# Designing a nanobody against a DUF4240 protein

The starting design is a 119-residue nanobody modelled against a DUF4240 domain-containing protein from Micromonosporaceae. All structures and binding effects here are computed, not measured, and may be mistaken.

Target sequence: MEQDAFWRLIGTMGAEPDDEAIERLADELATRPASEIVAFADQLAFALHALDTRAHARAARARGDWFLYVRCAAVCAGRATYEQILAEPKKLRRFALRDAEPLLSVAPNAYERSAGAGWHHESPVSYESGSNIAGWGGPHEADRLPLWLRLLAFVLRPFFRNRPDPDEG

Starting nanobody: EVQLVESGGGVVQPGGSLRLSCAASGSISGINLMAWYRQAPGKQRELVALIPSDGSTFSADSVKGRFTISRVNAKDTVYLQMNSLRPEDTALYYCYMRQRVGYTYTTYWGQGTLVTVSS

Co-folded model of the target and the binder:
């Protein structure tokens, strides 16, 4: 699934989707081949990972799981708004009270409906808060790493990228 | 039929304190978010504070530094400690919990507890 197709699907929900709109997206995605469902999950993970930075967390005044849910709301707002927030972290502030956690369930639910199998896919990058080491270019409350460890993580970056996990749960 | 039951509302003077509590009427496995919302007469419901299962917290700017949210997982209970209360805090306060089981979400709302701040 290309970025344009990903953002067209996101756009079908409206900028402030309720749980019903998110559920309808899962139903639409479930009509597609499993490879497109997996690609949707990967595109979402890339978009969320790119927002996982100290500047974005500070703008939202959020951390941990709440920061993830706020980033989900920024993705739900659509491509134009997402790109503005990516370029200007302070614009994430207006989403600080928005919870869009159910967006994370769209691909898993679609996959289980379509393939009848459990969801075990792991995207090339993690969307978890703090996982984008480059975006946290210094210590934060939970990730105070010494410079030599940060430099080592940078050197080993290709080995730390989130990869699809073939393991079954 | 799980129901959320709020308590601790009442009438208090400006500058006073109240502690709201909310408990589920039965056991809910998988509560990943607990929150307090409020609605003043003629206004839309607004988020006051929240606490996901990882223990991170968030509070609206209007209450930051005055209100503290906490939870006791063993009792499926959430609290809101409200200090330095102001007349503009007068509202019906609602408990909110979100359950996640696998990739299925269920939301629960309380019926509300009234907080009145007046002299």

Numbering runs sequentially along each chain, without an antibody scheme. The nanobody's CDR2 loop sits around the target's Asp65 and Trp66. CDR1 and CDR3 meet at the target's Glu101, and CDR3 continues along the helix carrying Pro108 and Asn109. Every change is made in the nanobody, and each mutant is compared with the parent sequence, the best design so far.

## The CDR2 and CDR1 loops

What does Gly55Ser do in CDR2? It scores about level with the parent sequence. The glycine only grazes the target's Arg63, and serine makes no lasting contact, so little is lost or gained. Gly55 stays.

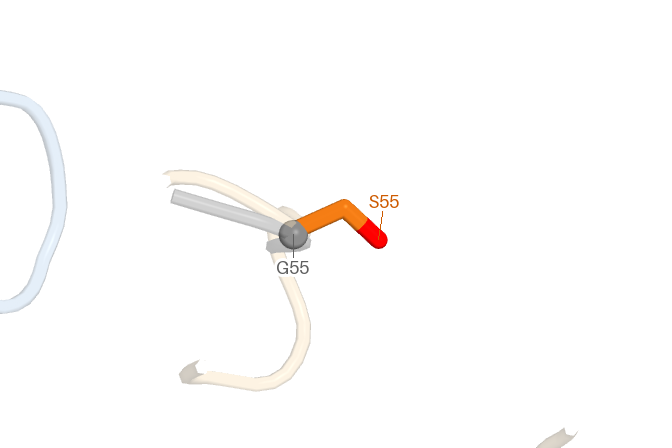
Gly55Ser, with no target residue near enough to draw; close-ups show the old side chain in gray, the new in orange and target residues in blue. Each close-up shows one of several predicted models, with close polar atoms joined by dashes; the text follows the consensus of the predictions, so the two can differ.

How does Leu50Lys fare in the same loop? It is predicted to destabilize the complex severely. Leu50 rests against the target's Trp66, whereas the lysine mutant has no reliable modelled pose. A charged group is probably a poor substitute for hydrocarbon against this ring, and the change is dropped.

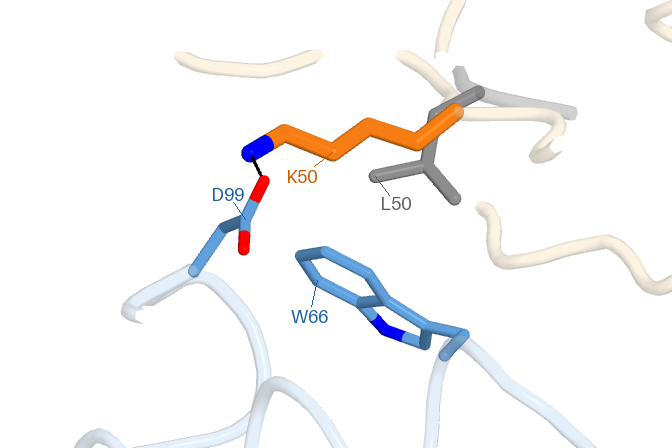
Leu50Lys, with the target's Trp66 and Asp99.

What happens with Ser29Thr in CDR1? The prediction is essentially unchanged. Neither residue holds a contact with the target, so the extra methyl group seems to have nothing to act on. Ser29 stays.

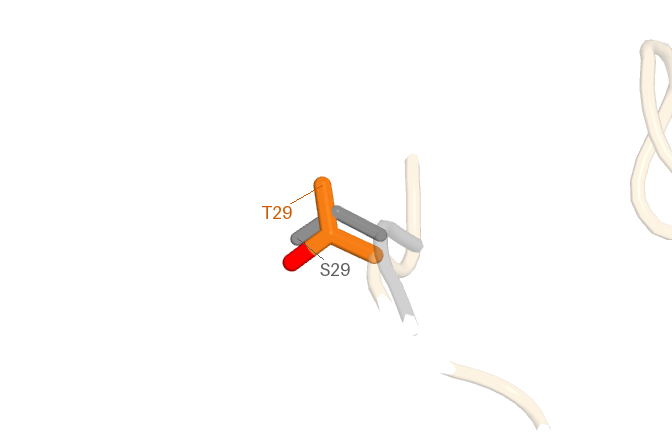
Ser29Thr, with no target residue close enough to be shown.

## The CDR3 loop

What is the effect of Tyr103Lys? This mutant scores far below the parent sequence. Tyr103 lies against the target's Ser105, Pro108 and Trp119, and its backbone hydrogen-bonds to Asn109. With lysine, no dependable pose emerges. A flexible, charged chain probably cannot replace a broad ring on this surface.

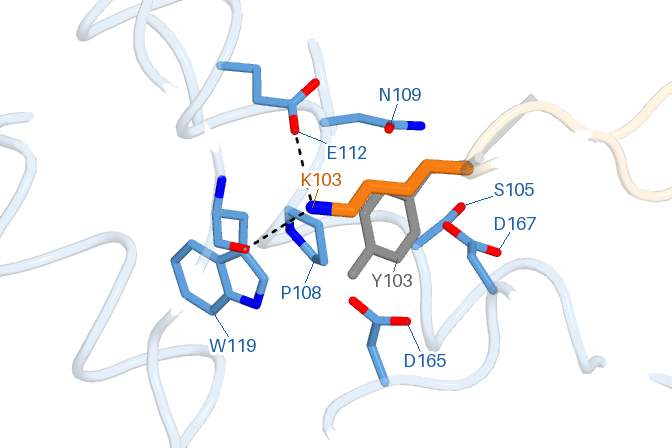
Tyr103Lys, with target residues including Ser105, Pro108, Asn109, Glu112 and Trp119.

And Arg100His? It comes out far behind in the prediction. Arg100 only brushes the target's Glu101, yet the histidine mutant cannot be placed with confidence. So faint a contact does not explain so large a loss. The parent sequence keeps both Arg100 and Tyr103.

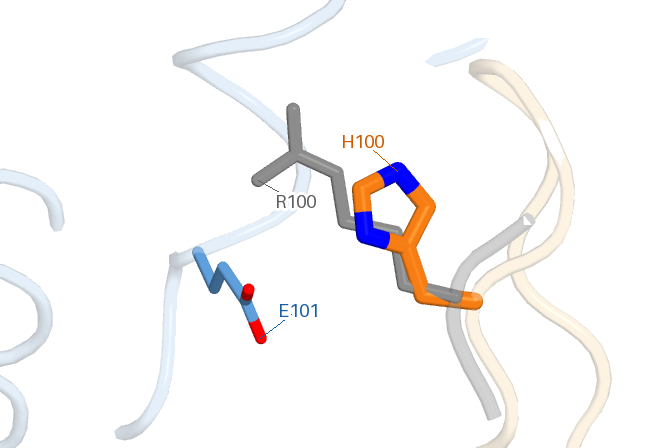
Arg100His, beside the target's Glu101.

## Around the target's Trp66 and Glu101

How does Leu50Ile compare? It is computed to be favorable and becomes the parent sequence. Isoleucine touches the target's Trp66 just as leucine does, while the nanobody's Leu47 now also meets Trp66 and its Pro52 reaches the target's Tyr69. Unlike lysine, isoleucine keeps the site nonpolar, and its different branching may help its neighbors settle.

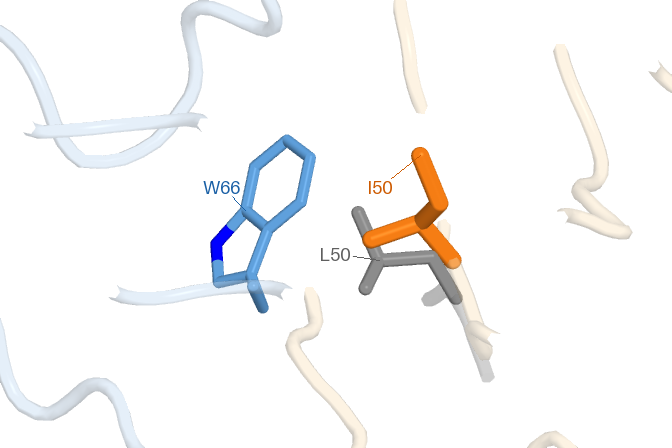
Leu50Ile, next to the target's Trp66.

What follows from Asn32Asp in CDR1? The change is computed to be strongly unfavorable and is discarded. Asn32 hydrogen-bonds to the target's Glu101. Aspartate is similar in shape, but it loses that bond and puts one negative charge near another, which likely causes repulsion.

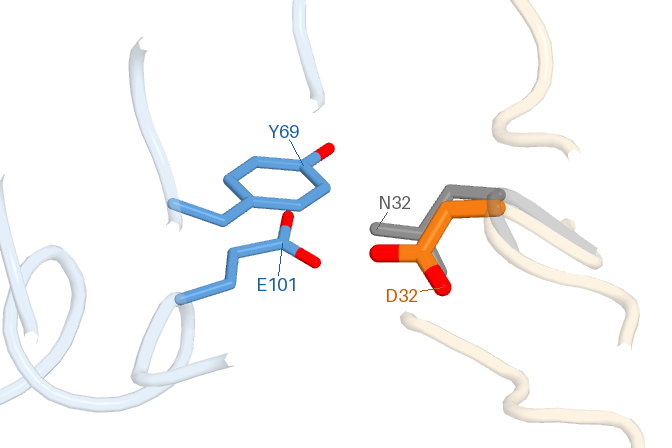
Asn32Asp, with the target's Tyr69 and Glu101.

What about Asn32Ser + Arg100Tyr? The pair scores above the parent sequence, and both changes are carried forward. Ser32 preserves the hydrogen bond to the target's Glu101, and Tyr100 lies against that glutamate, whereas Arg100 has no steady contact in the parent sequence.

Elsewhere, the nanobody's Ser56 gains a hydrogen bond to the backbone of the target's Trp66. Its Tyr105 gives up contacts with the target's Glu101 and Ser105 to touch and hydrogen-bond with Asp19, and its Tyr103 also leaves Ser105. Neither change is tested alone, so the credit cannot be divided.

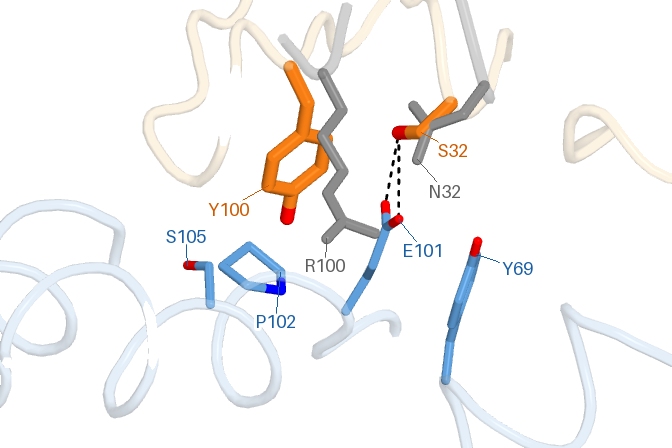
Asn32Ser + Arg100Tyr, with the target's Tyr69, Glu101, Pro102 and Ser105.

## Along the target's Asn109 helix and beside Asp65

What does Thr104Ile do in CDR3? It comes out behind in the prediction and is not kept. Both side chains merely skim the target's Asn109, so the cost may be indirect. The nanobody's Tyr100 shifts from the target's Glu101 to Ser105, and the hydrogen bonds from Ser56 to the target's Trp66 and from Tyr105 to its Asp19 disappear. New ones to the target's Glu101 and Trp119 apparently do not compensate.

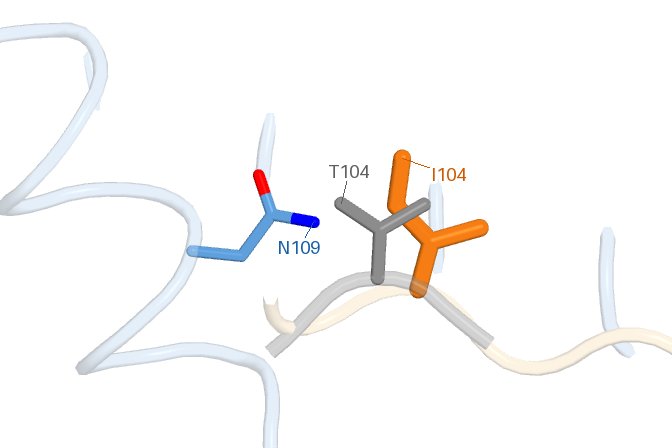
Thr104Ile, beside the target's Asn109.

How does Asp54Val + Tyr103Phe fare? Together they are predicted to destabilize the complex greatly, and neither is kept. In the parent sequence, Asp54 touches the target's Asp65 and hydrogen-bonds to its backbone, while Tyr103 spans the target's Pro108, Asn109, Glu112 and Trp119. The mutant has no trustworthy pose, and this result alone cannot say which change is responsible.

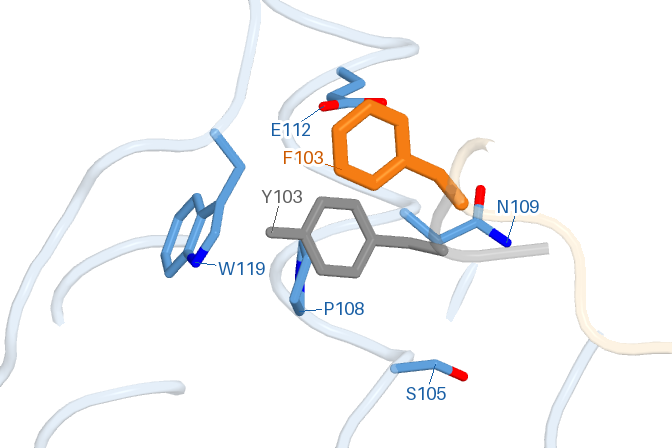
Tyr103Phe laid onto the earlier design's pose, with the target's Ser105, Pro108, Asn109, Glu112 and Trp119.

What happens with Tyr100Thr? It scores far below the parent sequence, so Tyr100 stays. Threonine hardly reaches the target's Glu101, which tyrosine covers. The nanobody's Tyr105 moves from the target's Asp19 back to Glu101 and Ser105, and its Ser56 loses the bond to Trp66. Together with the histidine result, this suggests that position 100 needs a longer side chain.

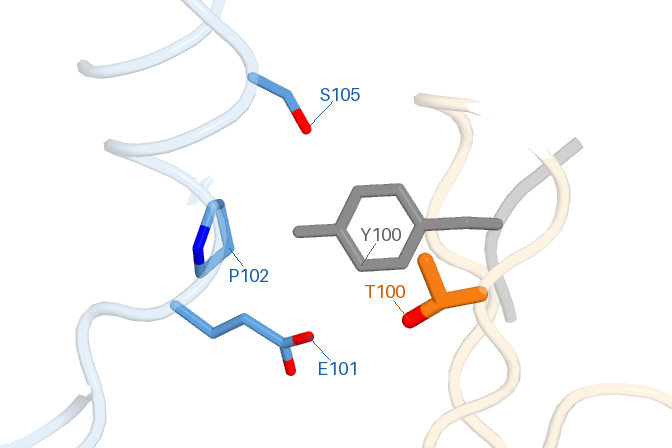
Tyr100Thr, with the target's Glu101, Pro102 and Ser105.

What does Asp54Val do on its own? It is computed to be highly unfavorable, and Asp54 is retained. No convincing pose is found with valine. Although aspartate sits near the like charge of the target's Asp65, its hydrogen bond to that residue's backbone probably matters more, and a valine side chain cannot make it. This change is enough to account for the double mutant's loss, leaving the effect of Tyr103Phe unknown.

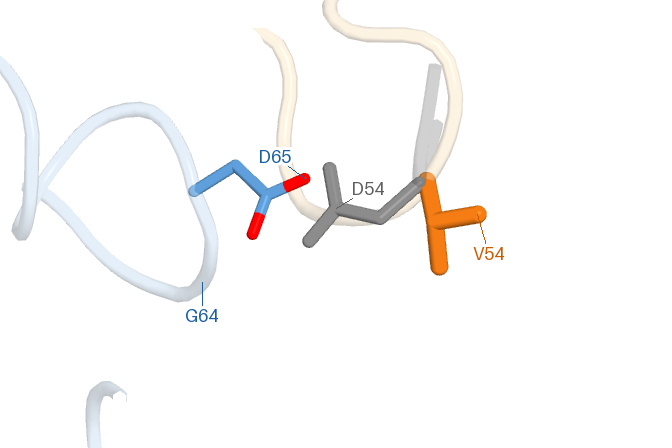
Asp54Val laid onto the earlier design's pose, with the target's Gly64 and Asp65.

And Tyr103Asn? The mutant falls far behind in the prediction and is set aside. Asparagine still touches the target's Pro108 and Glu112 and hydrogen-bonds to Glu112 and, through its backbone, to Asn109, but it loses Trp119. The nanobody's Tyr100 also leaves the target's Glu101, and the bonds to Trp66 and Asp19 go. As with lysine, the missing aromatic surface is the likely cause.

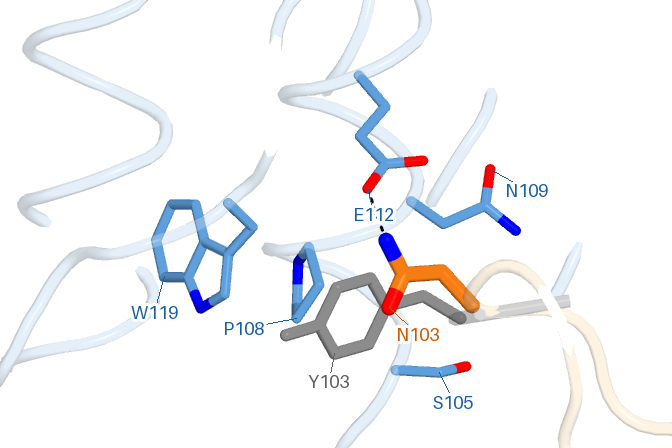
Tyr103Asn, with the target's Ser105, Pro108, Asn109, Glu112 and Trp119.

## The Trp66 patch and the rim of Glu101

What is the effect of Phe58Ala in CDR2? It is predicted to stabilize the complex, and the mutant becomes the parent sequence. Phe58 contacts the target's Trp66, Ala96 and Leu97, while alanine keeps only Trp66, which the nanobody's Leu47 stops touching. These losses do not explain the gain, though the bulky ring may have crowded the site.

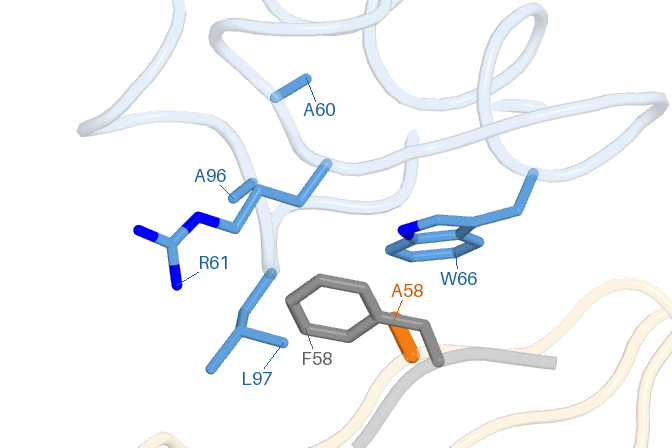
Phe58Ala, with the target's Ala60, Arg61, Trp66, Ala96 and Leu97.

How does Tyr100Lys compare? It scores about the same as the parent sequence, which keeps Tyr100. Lysine only grazes the target's Glu101 and Ser105, and the nanobody's Thr104 and Tyr105 lose their bonds to the target's Asn109 and Asp19. In exchange, its Gly55 and Ser56 hydrogen-bond to the target's Arg63, and its Asp61 forms a salt bridge with the target's Arg61. These shifts may cancel out, and a ring seems not to be essential here.

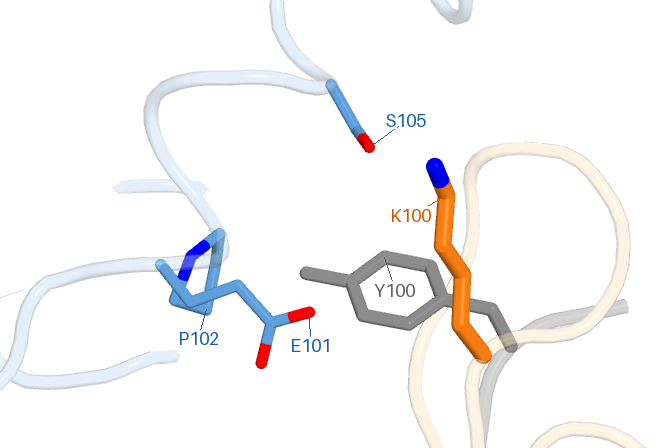
Tyr100Lys, with the target's Glu101, Pro102 and Ser105.

## What this target wants

The best design overall carries Asn32Ser + Leu50Ile + Phe58Ala + Arg100Tyr. It scores far above the starting design, and its interface is predicted with confidence.

Final nanobody: EVQLVESGGGVVQPGGSLRLSCAASGSISGISLMAWYRQAPGKQRELVAIIPSDGSTASADSVKGRFTISRVNAKDTVYLQMNSLRPEDTALYYCYMRQYVGYTYTTYWGQGTLVTVSS

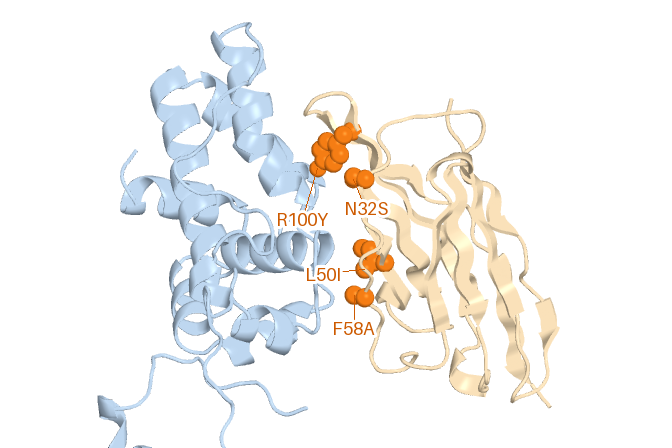
The final complex, with the target in pale blue, the nanobody in pale orange and side chains that differ from the start as orange spheres.

Around the target's Trp66, the predictions favor compact nonpolar side chains on the nanobody: isoleucine at 50 and alanine at 58. Beside the target's Asp65, they favor keeping Asp54 and its hydrogen bond, despite the like charges.

Facing the target's Glu101, they favor a neutral hydrogen-bond donor at nanobody position 32 and a long side chain, such as tyrosine or lysine, at 100. The nanobody's Arg98 forms salt bridges with the target's Asp99 and Glu101, and its Tyr105 reaches Asp19, though neither position is varied. Against the target's Pro108 and Trp119, the predictions favor the broad ring of Tyr103, with Thr104 beside it.

The nanobody substitutions to avoid, as predicted, are lysine at 50, aspartate at 32, valine at 54, histidine or threonine at 100, lysine or asparagine at 103, and isoleucine at 104. The small changes tried at 29 and 55 make little computed difference.